The target is ABC transporter G family member 3 (ABCG3) from Arabidopsis thaliana.

Target sequence: IAWKDLTVTMKGKRKYSDKVVKSSNGYAFPGTMTVIMGPAKSGKSTLLRALAGRLPPSAKMYGEVFVNGSKSHMPYGSYGFVERETQLIGSLTVREFLYYSALLQLPGFLFQKRSVVEDAIQAMSLSDYANKLIGGHCYMKGLRSGERRRVSIARELVMRPHILFIDEPLYHLDSVSALLMMVTLKKLASMGCTLVFTIYQSSTEVFGLFDRICLLSNGNTLFFGETLACLQHFSNAGFPCPI

Starting minibinder, 87 residues: SPEDFQELARKIIRLTRELFRALLLATQGDPEEALRKIEDLEREIEELEDKIGKYSPLRAKYLREDVEKLRETIEYIRKIIEELLRE

The predicted pose of the binder on its target:
């Protein structure tokens, strides 16, 4: 997927929040992790949604998005989108939730075999949790935030997407869970899934796992390129990168 | 009592599973029987809501939230089954 001169405006109050994303350019190669980084209100979630065709009705997009070199829209079912916060059904086990969520998303008898659900469980390192209740209430002990986040992503994997967009995969995760998530996503990308996701902040260990960085501030793309080039770019500007 | 609370939680789990079994039944070609099961589930949910209503709002907050989600899901699944019946 690639984007050129991508601008997104938002219908708002009488205020000046016209352009949330300003003439952004970038690309994501198949089987790689491309990360959109930036502070709050940098436009990173808006850019992610624009690339996925998930902009709200109040937003208008200008510029071009290319999928496999074509200006065509992404085919229905060819991509997944994982929201920042996903509602899970605590009364179901992980396996049950993934199975029935897939049934709700697809017409007919699409899960004659359980292999797609089992593949998603394995891909997101959920095998030890598959028969556990999702839970998440004081009366139902359940998964911790890291496992819950991986279930959210696995839900989208049952559709076997070619491209997966994730809004803040590390949201509210501790440092160990965040590292596990990134290692898991890196492995998923190596198996042929193209990943594009947003991150507010990352540790040095997590940062090293990204293939490409799109750095946003105030809707402007400050940098786009490989992770090593990003480090050198800011080092050359006199801002040392701690190691 | 803690045992009464656990019994209500187990019932929520059972009703949730039965709802998704009804969806499966409808997709396997028996949407009429699936709809009858949905109607039975709606009655059981109503009984469950009455029992939860005997607790203070603070004490039963999470049970009420789970039942509300169950109601939303059953409404969605009922619409799917009704569309299958039109075909």
């Amino acid at each position: 997927i690639a984007w050129k001169d991508l601008t997104v405006t938002m219908k708002g109050k009488r205020k000046y929040s016209d352009k949330v994303v300003k003439s952004s350019n970038g690309y994501a190669f198949p089987g790689t992790m491309t990360v959109i980084m930036g502070p709050a209100k940098s436009g990173k979630s808006t850019l992610l949604r624009a690339l996925a065709g998930r902009l709200p009705p109040s937003a208008k997009m200008y510029g071009e998005v290319f999928v496999n070199g074509s200006k065509s829209h992404m085919p229905y079912g060819s991509y997944g989108f994982v929201e920042r916060e996903t509602q899970l059904i605590g009364s179901l086990t992980v396996r049950e939730f993934l199975y029935y969520s897939a049934l709700l998303q697809l017409p007919g008898f699409l899960f004659q075999k359980r292999s797609v659900v089992e593949d998603a469980i394995q891909a997101m390192s959920l095998s030890d949790y598959a028969n556990k209740l999702i839970g998440g209430h004081c009366y139902m002990k359940g998964l911790r935030s890291g496992e819950r986040r991986r279930v959210s992503i696995a839900r989208e994997l049952v559709m076997r997407p070619h491209i997966l967009f994730i809004d803040e995969p590390l949201y509210h995760l501790d440092s160990v869970s965040a590292l596990l998530m990134m290692v898991t996503l890196k492995k998923l990308a190596s198996m042929g899934c193209t990943l594009v996701f947003t991150i507010y902040q990352s540790s040095t260990e997590v940062f090293g796992l990204f293939d490409r960085i799109c750095l946003l501030s105030n809707g402007n793309t400050l940098f786009f390129g490989e992770t090593l080039a990003c480090l050198q770019h800011f080092s050359n500007a006199g801002f040392p990168c701690p190691i | 009592s803690p045992e009464d609370f656990q019994e209500l939680a187990r019932k929520i789990i059972r009703l949730t599973r039965e709802l998704f079994r009804a969806l499966l039944l409808a997709t396997q070609g028996d949407p009429e029987e699936a709809l009858r099961k949905i109607e039975d589930l709606e009655r059981e949910i109503e009984e469950l809501e009455d029992k939860i209503g005997k607790y203070s709002p603070l004490r039963a907050k999470y049970l009420r939230e789970d039942v509300e989600k169950l109601r939303e899901t059953i409404e969605y699944i009922r619409k799917i089954i009704e569309e299958l019946l039109r075909e």

Every structure and effect described here is computed, not measured.

## Design 1: R17W

Q: The starting binder, our first incumbent, has no reliable pose, so the contacts of its Arg17 in helix 1 are unknown. Is the predicted effect of R17W on affinity enhancing, neutral, or detrimental?

A: Detrimental, and the start remains the incumbent. The replacement trades a positive charge for a bulky ring, but this variant cannot be placed reliably either, so contacts offer no explanation.

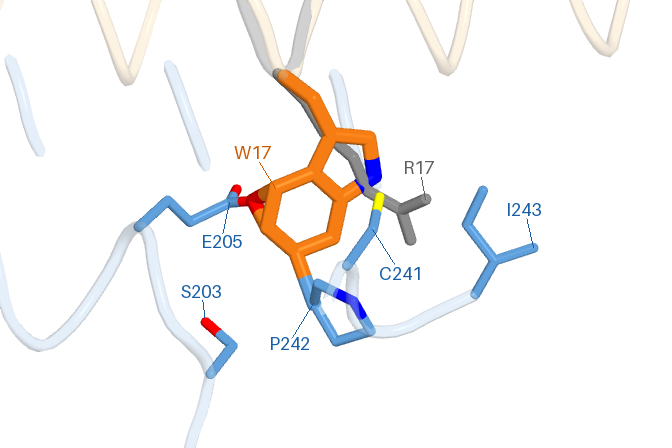
R17W, with the old binder laid onto the new pose, the old side chain gray, the new one orange, and target Ser203, Glu205, Cys241, Pro242 and Ile243 blue. Dashes in these pictures mark polar contacts in a single prediction; some don't hold up in repeat predictions, and the text doesn't count them.

## Design 2: T27Q

Q: Binder Thr27, further along helix 1, also has no known partner. Would you expect T27Q to help this binder engage the target?

A: No, it is predicted to hinder engagement, and the incumbent stands. With the longer, neutral amide the pose is still uncertain, leaving the cause open.

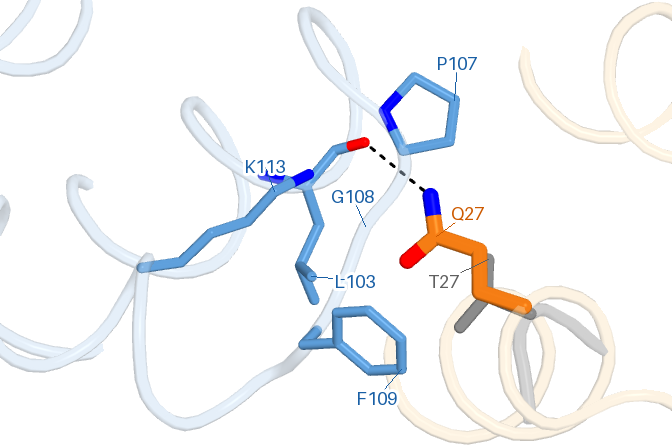
T27Q, shown with target Leu103, Pro107, Gly108, Phe109 and Lys113.

## Design 3: T27K

Q: The same binder threonine, its contacts unknown, now becomes lysine. In which direction does T27K push predicted binding?

A: Upward, and T27K is carried forward. The binder now has a defined pose, in which Lys27 hydrogen-bonds to the backbone of target Leu103. Glutamine can also donate hydrogen bonds, so lysine's advantage probably comes from its longer reach or positive charge.

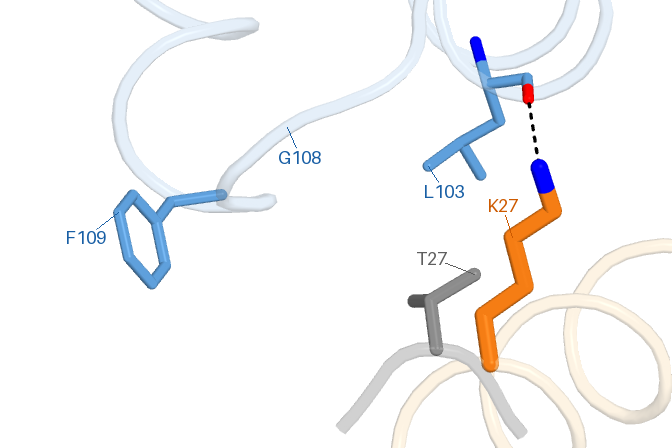
T27K, shown with target Leu103, Gly108 and Phe109.

## Design 4: F20M and R59L

Q: Binder Phe20 in helix 1 rests against target Ile89, Leu92 and Tyr100, while binder Arg59 in helix 3 grazes target Tyr139. Claim: the variant with F20M and R59L binds better than the incumbent. Agree or disagree?

A: Disagree; it is predicted to bind worse, and neither replacement is kept. The pose becomes uncertain. Flexible methionine may fill that hydrophobic patch less well than a ring, though its effect cannot be separated from that of R59L.

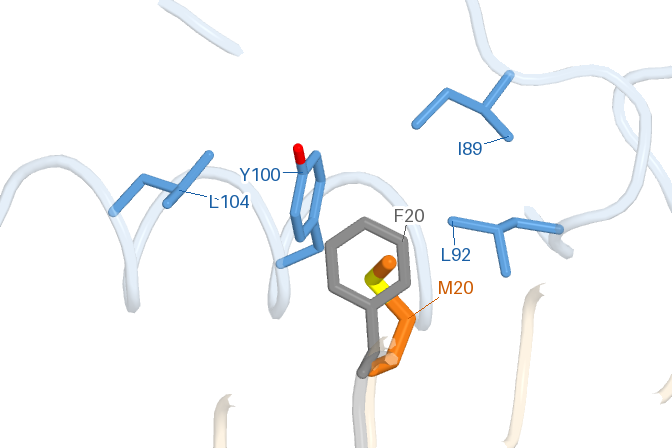
F20M, shown with target Ile89, Leu92, Tyr100 and Leu104.

## Design 5: F5I and I13L

Q: In binder helix 1, Phe5 lies against target Tyr139, and Ile13 against target Ser91 and Met140. How would you classify the modelled effect of F5I with I13L on affinity: enhancing, neutral, or detrimental?

A: Detrimental, so the incumbent is unchanged. No dependable pose emerges. Both positions stay hydrophobic, which suggests that shape matters, but either replacement could be responsible.

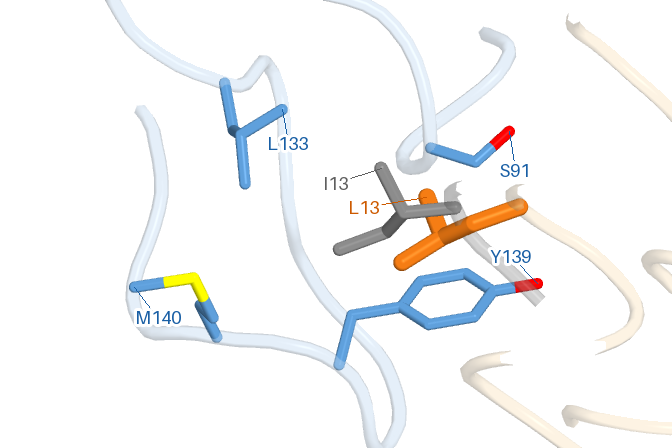
I13L, shown with target Ser91, Leu133, Tyr139 and Met140.

## Design 6: R17N and F20M

Q: The incumbent's Arg17 lies against target Glu96 and forms a salt bridge with it, while its Phe20 meets target Ile89, Leu92 and Tyr100. Would you expect R17N with F20M to help engagement?

A: No, the pair is expected to hinder it and is dropped. The binder loses its defined placement. Neutral asparagine cannot form a salt bridge and methionine lacks the ring, so both may contribute.

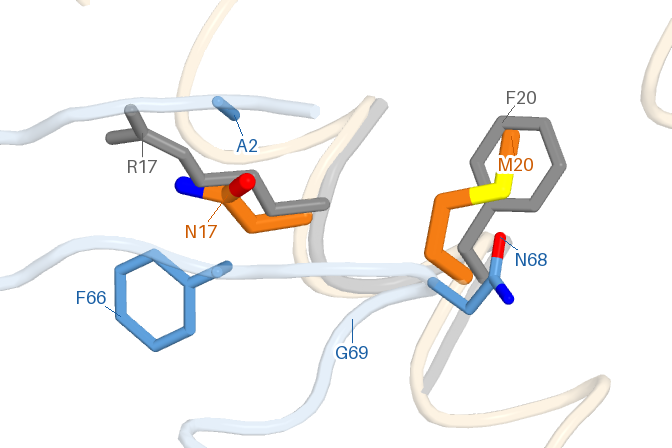
F20M and R17N, with the old binder laid onto the new pose, shown with target Ala2, Phe66, Asn68 and Gly69.

## Design 7: F20W and T73W

Q: Binder Phe20 covers target Ile89, Leu92 and Tyr100, whereas Thr73 in binder helix 3 has no consistent partner. In which direction do F20W and T73W push computed binding?

A: Upward, and both join the incumbent. Binder Trp20 keeps the old partners and adds target Leu104, while binder Trp73 reaches target Ile89. Binder Leu23 and Leu24 gain contact with target Leu103 and Tyr99, respectively. In exchange, binder Thr16 leaves target Leu92, and binder Lys27 loses its hydrogen bond to the target backbone. The larger rings probably cover this hydrophobic surface more fully, though neither can be credited alone.

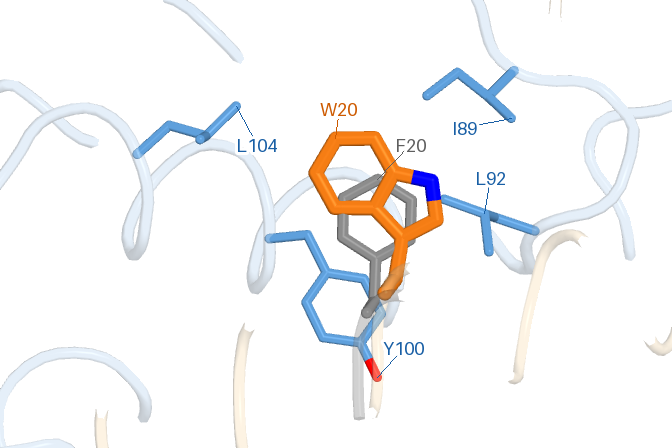
F20W, shown with target Ile89, Leu92, Tyr100 and Leu104.

## Design 8: R17Y

Q: Binder Arg17 still forms its salt bridge with target Glu96. Claim: the R17Y variant is a better binder than the incumbent. Agree or disagree?

A: Disagree; predicted binding is far worse, so Arg17 stays. The variant has no trustworthy pose. Tyrosine, like tryptophan and asparagine before it, lacks a positive charge, which suggests that pairing with the target's glutamate helps anchor the binder.

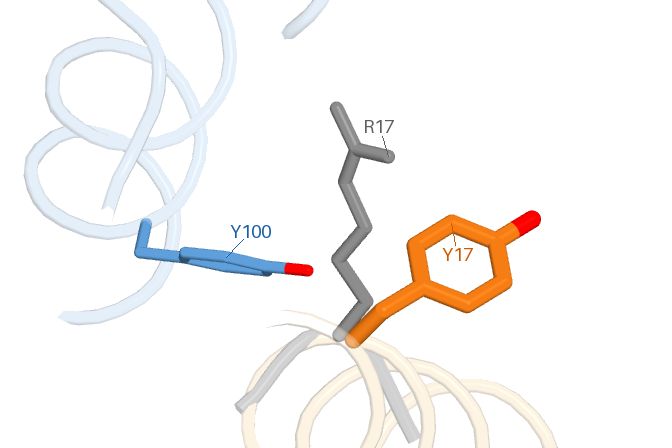
R17Y, with the old binder laid onto the new pose, shown with target Tyr100.

## Design 9: F5L and D66E

Q: Binder Phe5 leans on target Tyr139, and Asp66 in binder helix 3 hydrogen-bonds to target His137 and Tyr139, both in a loop. Is the predicted effect of F5L with D66E on affinity enhancing, neutral, or detrimental?

A: Strongly enhancing, and this design becomes the incumbent. Binder Leu5 still meets target Tyr139. Binder Glu66 gives up the hydrogen bond to that tyrosine, keeps the one to target His137, and lies against target His137 and Met140.

Along binder helix 1, Gln6 gains a hydrogen bond to the backbone of target Tyr139, Ile12 reaches target Met140, and Ile13 reaches target Leu133. A smaller hydrophobic residue and a longer acid may together let the loop sit closer against both helices, but their separate shares are unknown.

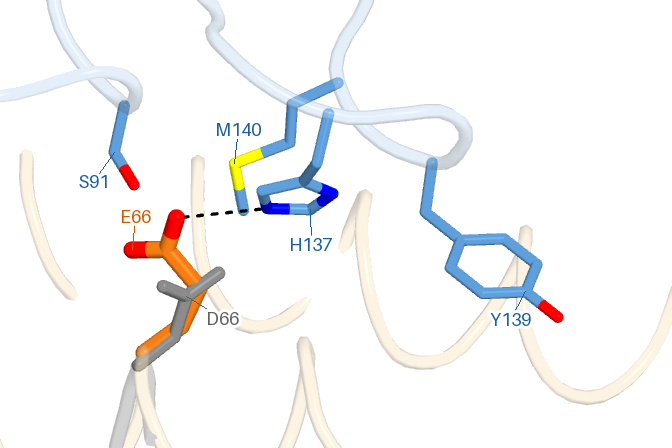
D66E, shown with target Ser91, His137, Tyr139 and Met140.

## Design 10: Q28I

Q: Gln28 in binder helix 1 only brushes target Leu110. Would you expect Q28I to help this binder engage the target?

A: No, it is predicted to hinder engagement slightly, and Gln28 is retained. Binder Ile28 makes the same marginal contact, so its hydrophobic surface probably gains little burial. Binder Ile13, Arg17 and Tyr62 also lose their packing against target Leu133, Glu96 and Tyr139, respectively, distant changes that the local contact does not explain.

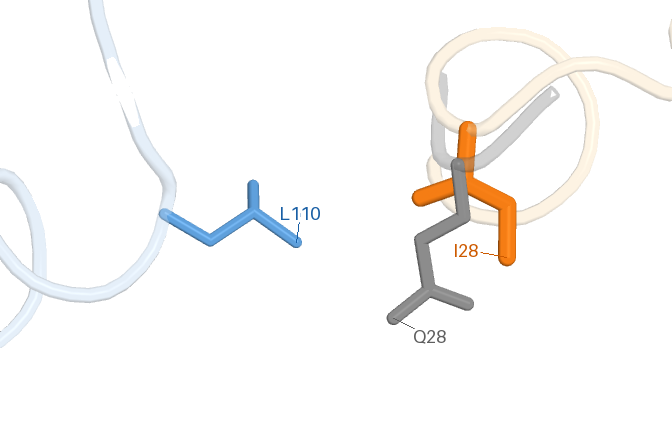
Q28I, shown with target Leu110.

## Design 11: L23T

Q: Leu23 in binder helix 1 nestles against Leu103 and Leu104 on a target helix. In which direction does L23T push modelled binding?

A: Sharply downward, so the incumbent keeps Leu23. The pose is no longer reliable. Threonine is shorter, more polar and less suited to a helix, so it likely fails to cover the target's leucines.

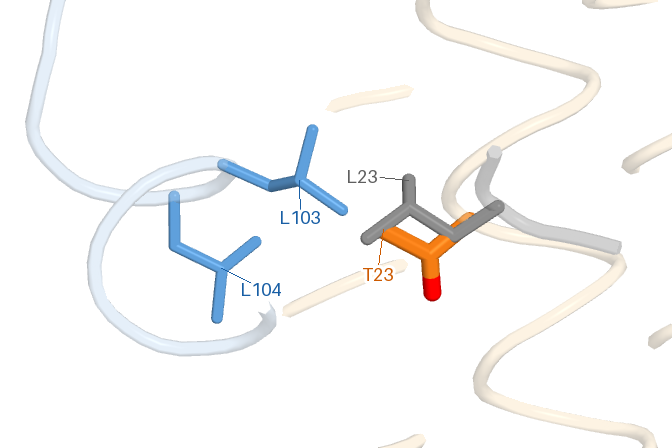
L23T, shown with target Leu103 and Leu104.

## Design 12: R21F and L24F

Q: In binder helix 1, Arg21 skims target Tyr100, and Leu24 sits against target Leu103 and Leu110. Claim: R21F with L24F gives a better binder than the incumbent. Agree or disagree?

A: Disagree; computed binding is worse, and both are discarded. Binder Phe21 still hardly reaches target Tyr100, while binder Phe24 keeps target Leu103 and trades Leu110 for Tyr99. At the target loop, binder Ala9 and Ile12 gain target Cys138 and binder Ile13 gains target His137, but binder Leu5 and Gln6 lose target Tyr139, including the backbone hydrogen bond. Added bulk from either ring may shift the whole helix.

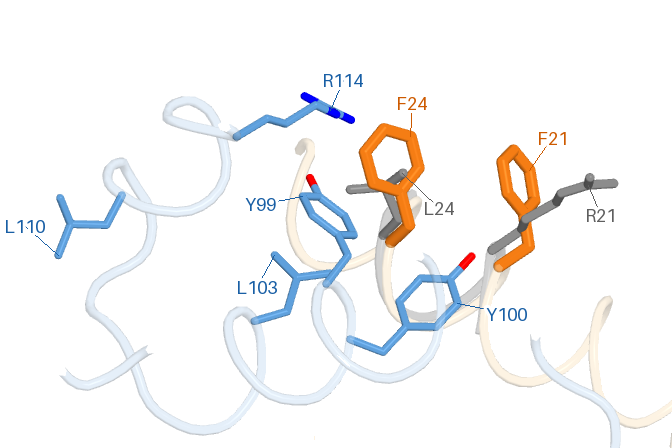
L24F and R21F, shown with target Tyr99, Tyr100, Leu103, Leu110 and Arg114.

## Design 13: T16N

Q: In the incumbent's helix 1, Thr16 touches target Ser91 and Leu92. How would you classify the predicted effect of T16N on affinity: enhancing, neutral, or detrimental?

A: Severely detrimental, so Thr16 stays. Binder Asn16 touches and hydrogen-bonds to target Ser91 but loses target Leu92. Binder Trp20 moves off target Ile89, Leu92 and Leu104 onto Tyr99 and Leu103, and binder Leu23 picks up target Tyr100. Threonine's methyl group probably supports the hydrophobic packing here, and a new hydrogen bond appears to be poor compensation.

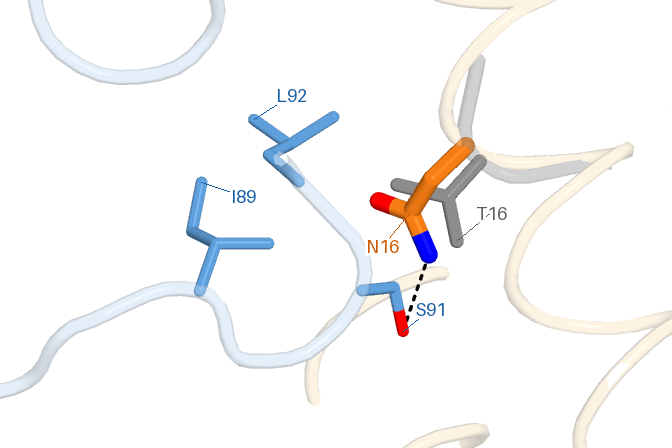
T16N, shown with target Ile89, Ser91 and Leu92.

## Design 14: Y62S and W73S

Q: In binder helix 3, Tyr62 lies across target His137, Cys138 and Tyr139, and Trp73 covers target Ile89 and Leu104. Would you expect Y62S with W73S to help engagement?

A: No, the pair is predicted to hinder it, and the incumbent holds. Binder Ser62 reaches only target His137, and binder Ser73 has no lasting contact. Binder Arg17 and Leu24 also stop packing against target Glu96 and Leu103, respectively. Serine seems too small to stand in for these rings, though the cost of each replacement is unresolved.

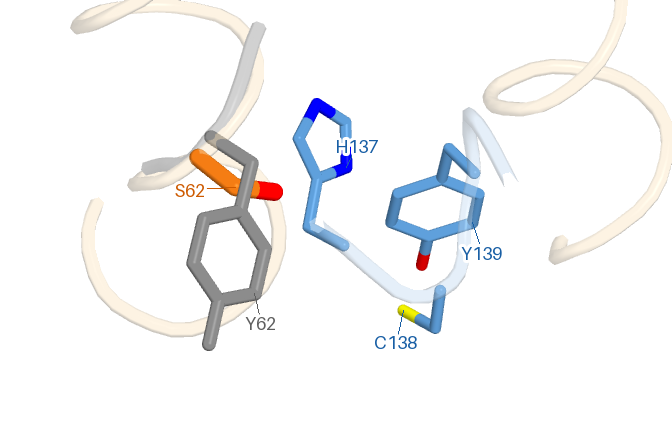
Y62S, shown with target His137, Cys138 and Tyr139.

## The overall ranking

Design 9 ranks highest, with predicted binding far better than the start. It carries F5L, F20W, T27K, D66E and T73W, and its modelled interface is confidently placed.

Final sequence: SPEDLQELARKIIRLTRELWRALLLAKQGDPEEALRKIEDLEREIEELEDKIGKYSPLRAKYLREEVEKLREWIEYIRKIIEELLRE

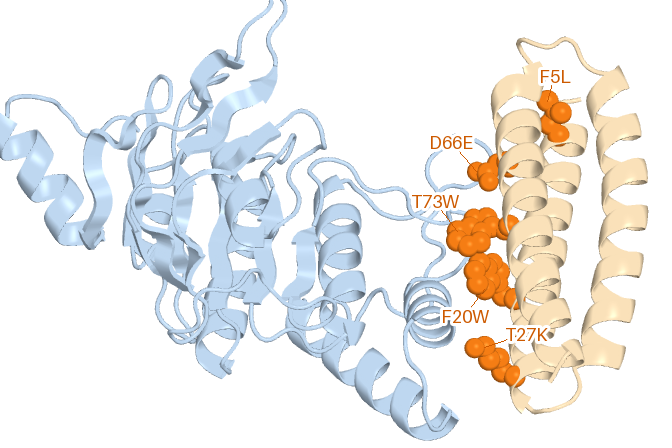
The whole final complex, with the target pale blue, the binder pale orange, and side chains that differ from the start as orange spheres.

## What this target wants

Q: What do the predictions favor in a binder?

A: They favor broad hydrophobic cover over target Ile89, Leu92, Tyr100, Leu103 and Leu104. The binder supplies it with large rings at Trp20 and Trp73, aliphatic Leu23 and Leu24, and compact Thr16. At the edge, binder position 27 does better with lysine than with threonine or glutamine. Positively charged binder Arg17 is favored opposite target Glu96.

Against the target loop from His137 to Met140, they favor the binder's nonpolar Leu5, Ala9, Ile12, Ile13 and Leu63 and aromatic Tyr62, with hydrogen bonds from Gln6 and Glu66. Several of these preferences rest only on paired replacements or modelled contacts.

The predictions argue most strongly against removing the charge at binder position 17, or introducing asparagine at 16 or threonine at 23. They also disfavor phenylalanines at 21 and 24 together, serines at 62 and 73 together, and isoleucine at 5 with leucine at 13, as well as both pairings that put methionine at 20.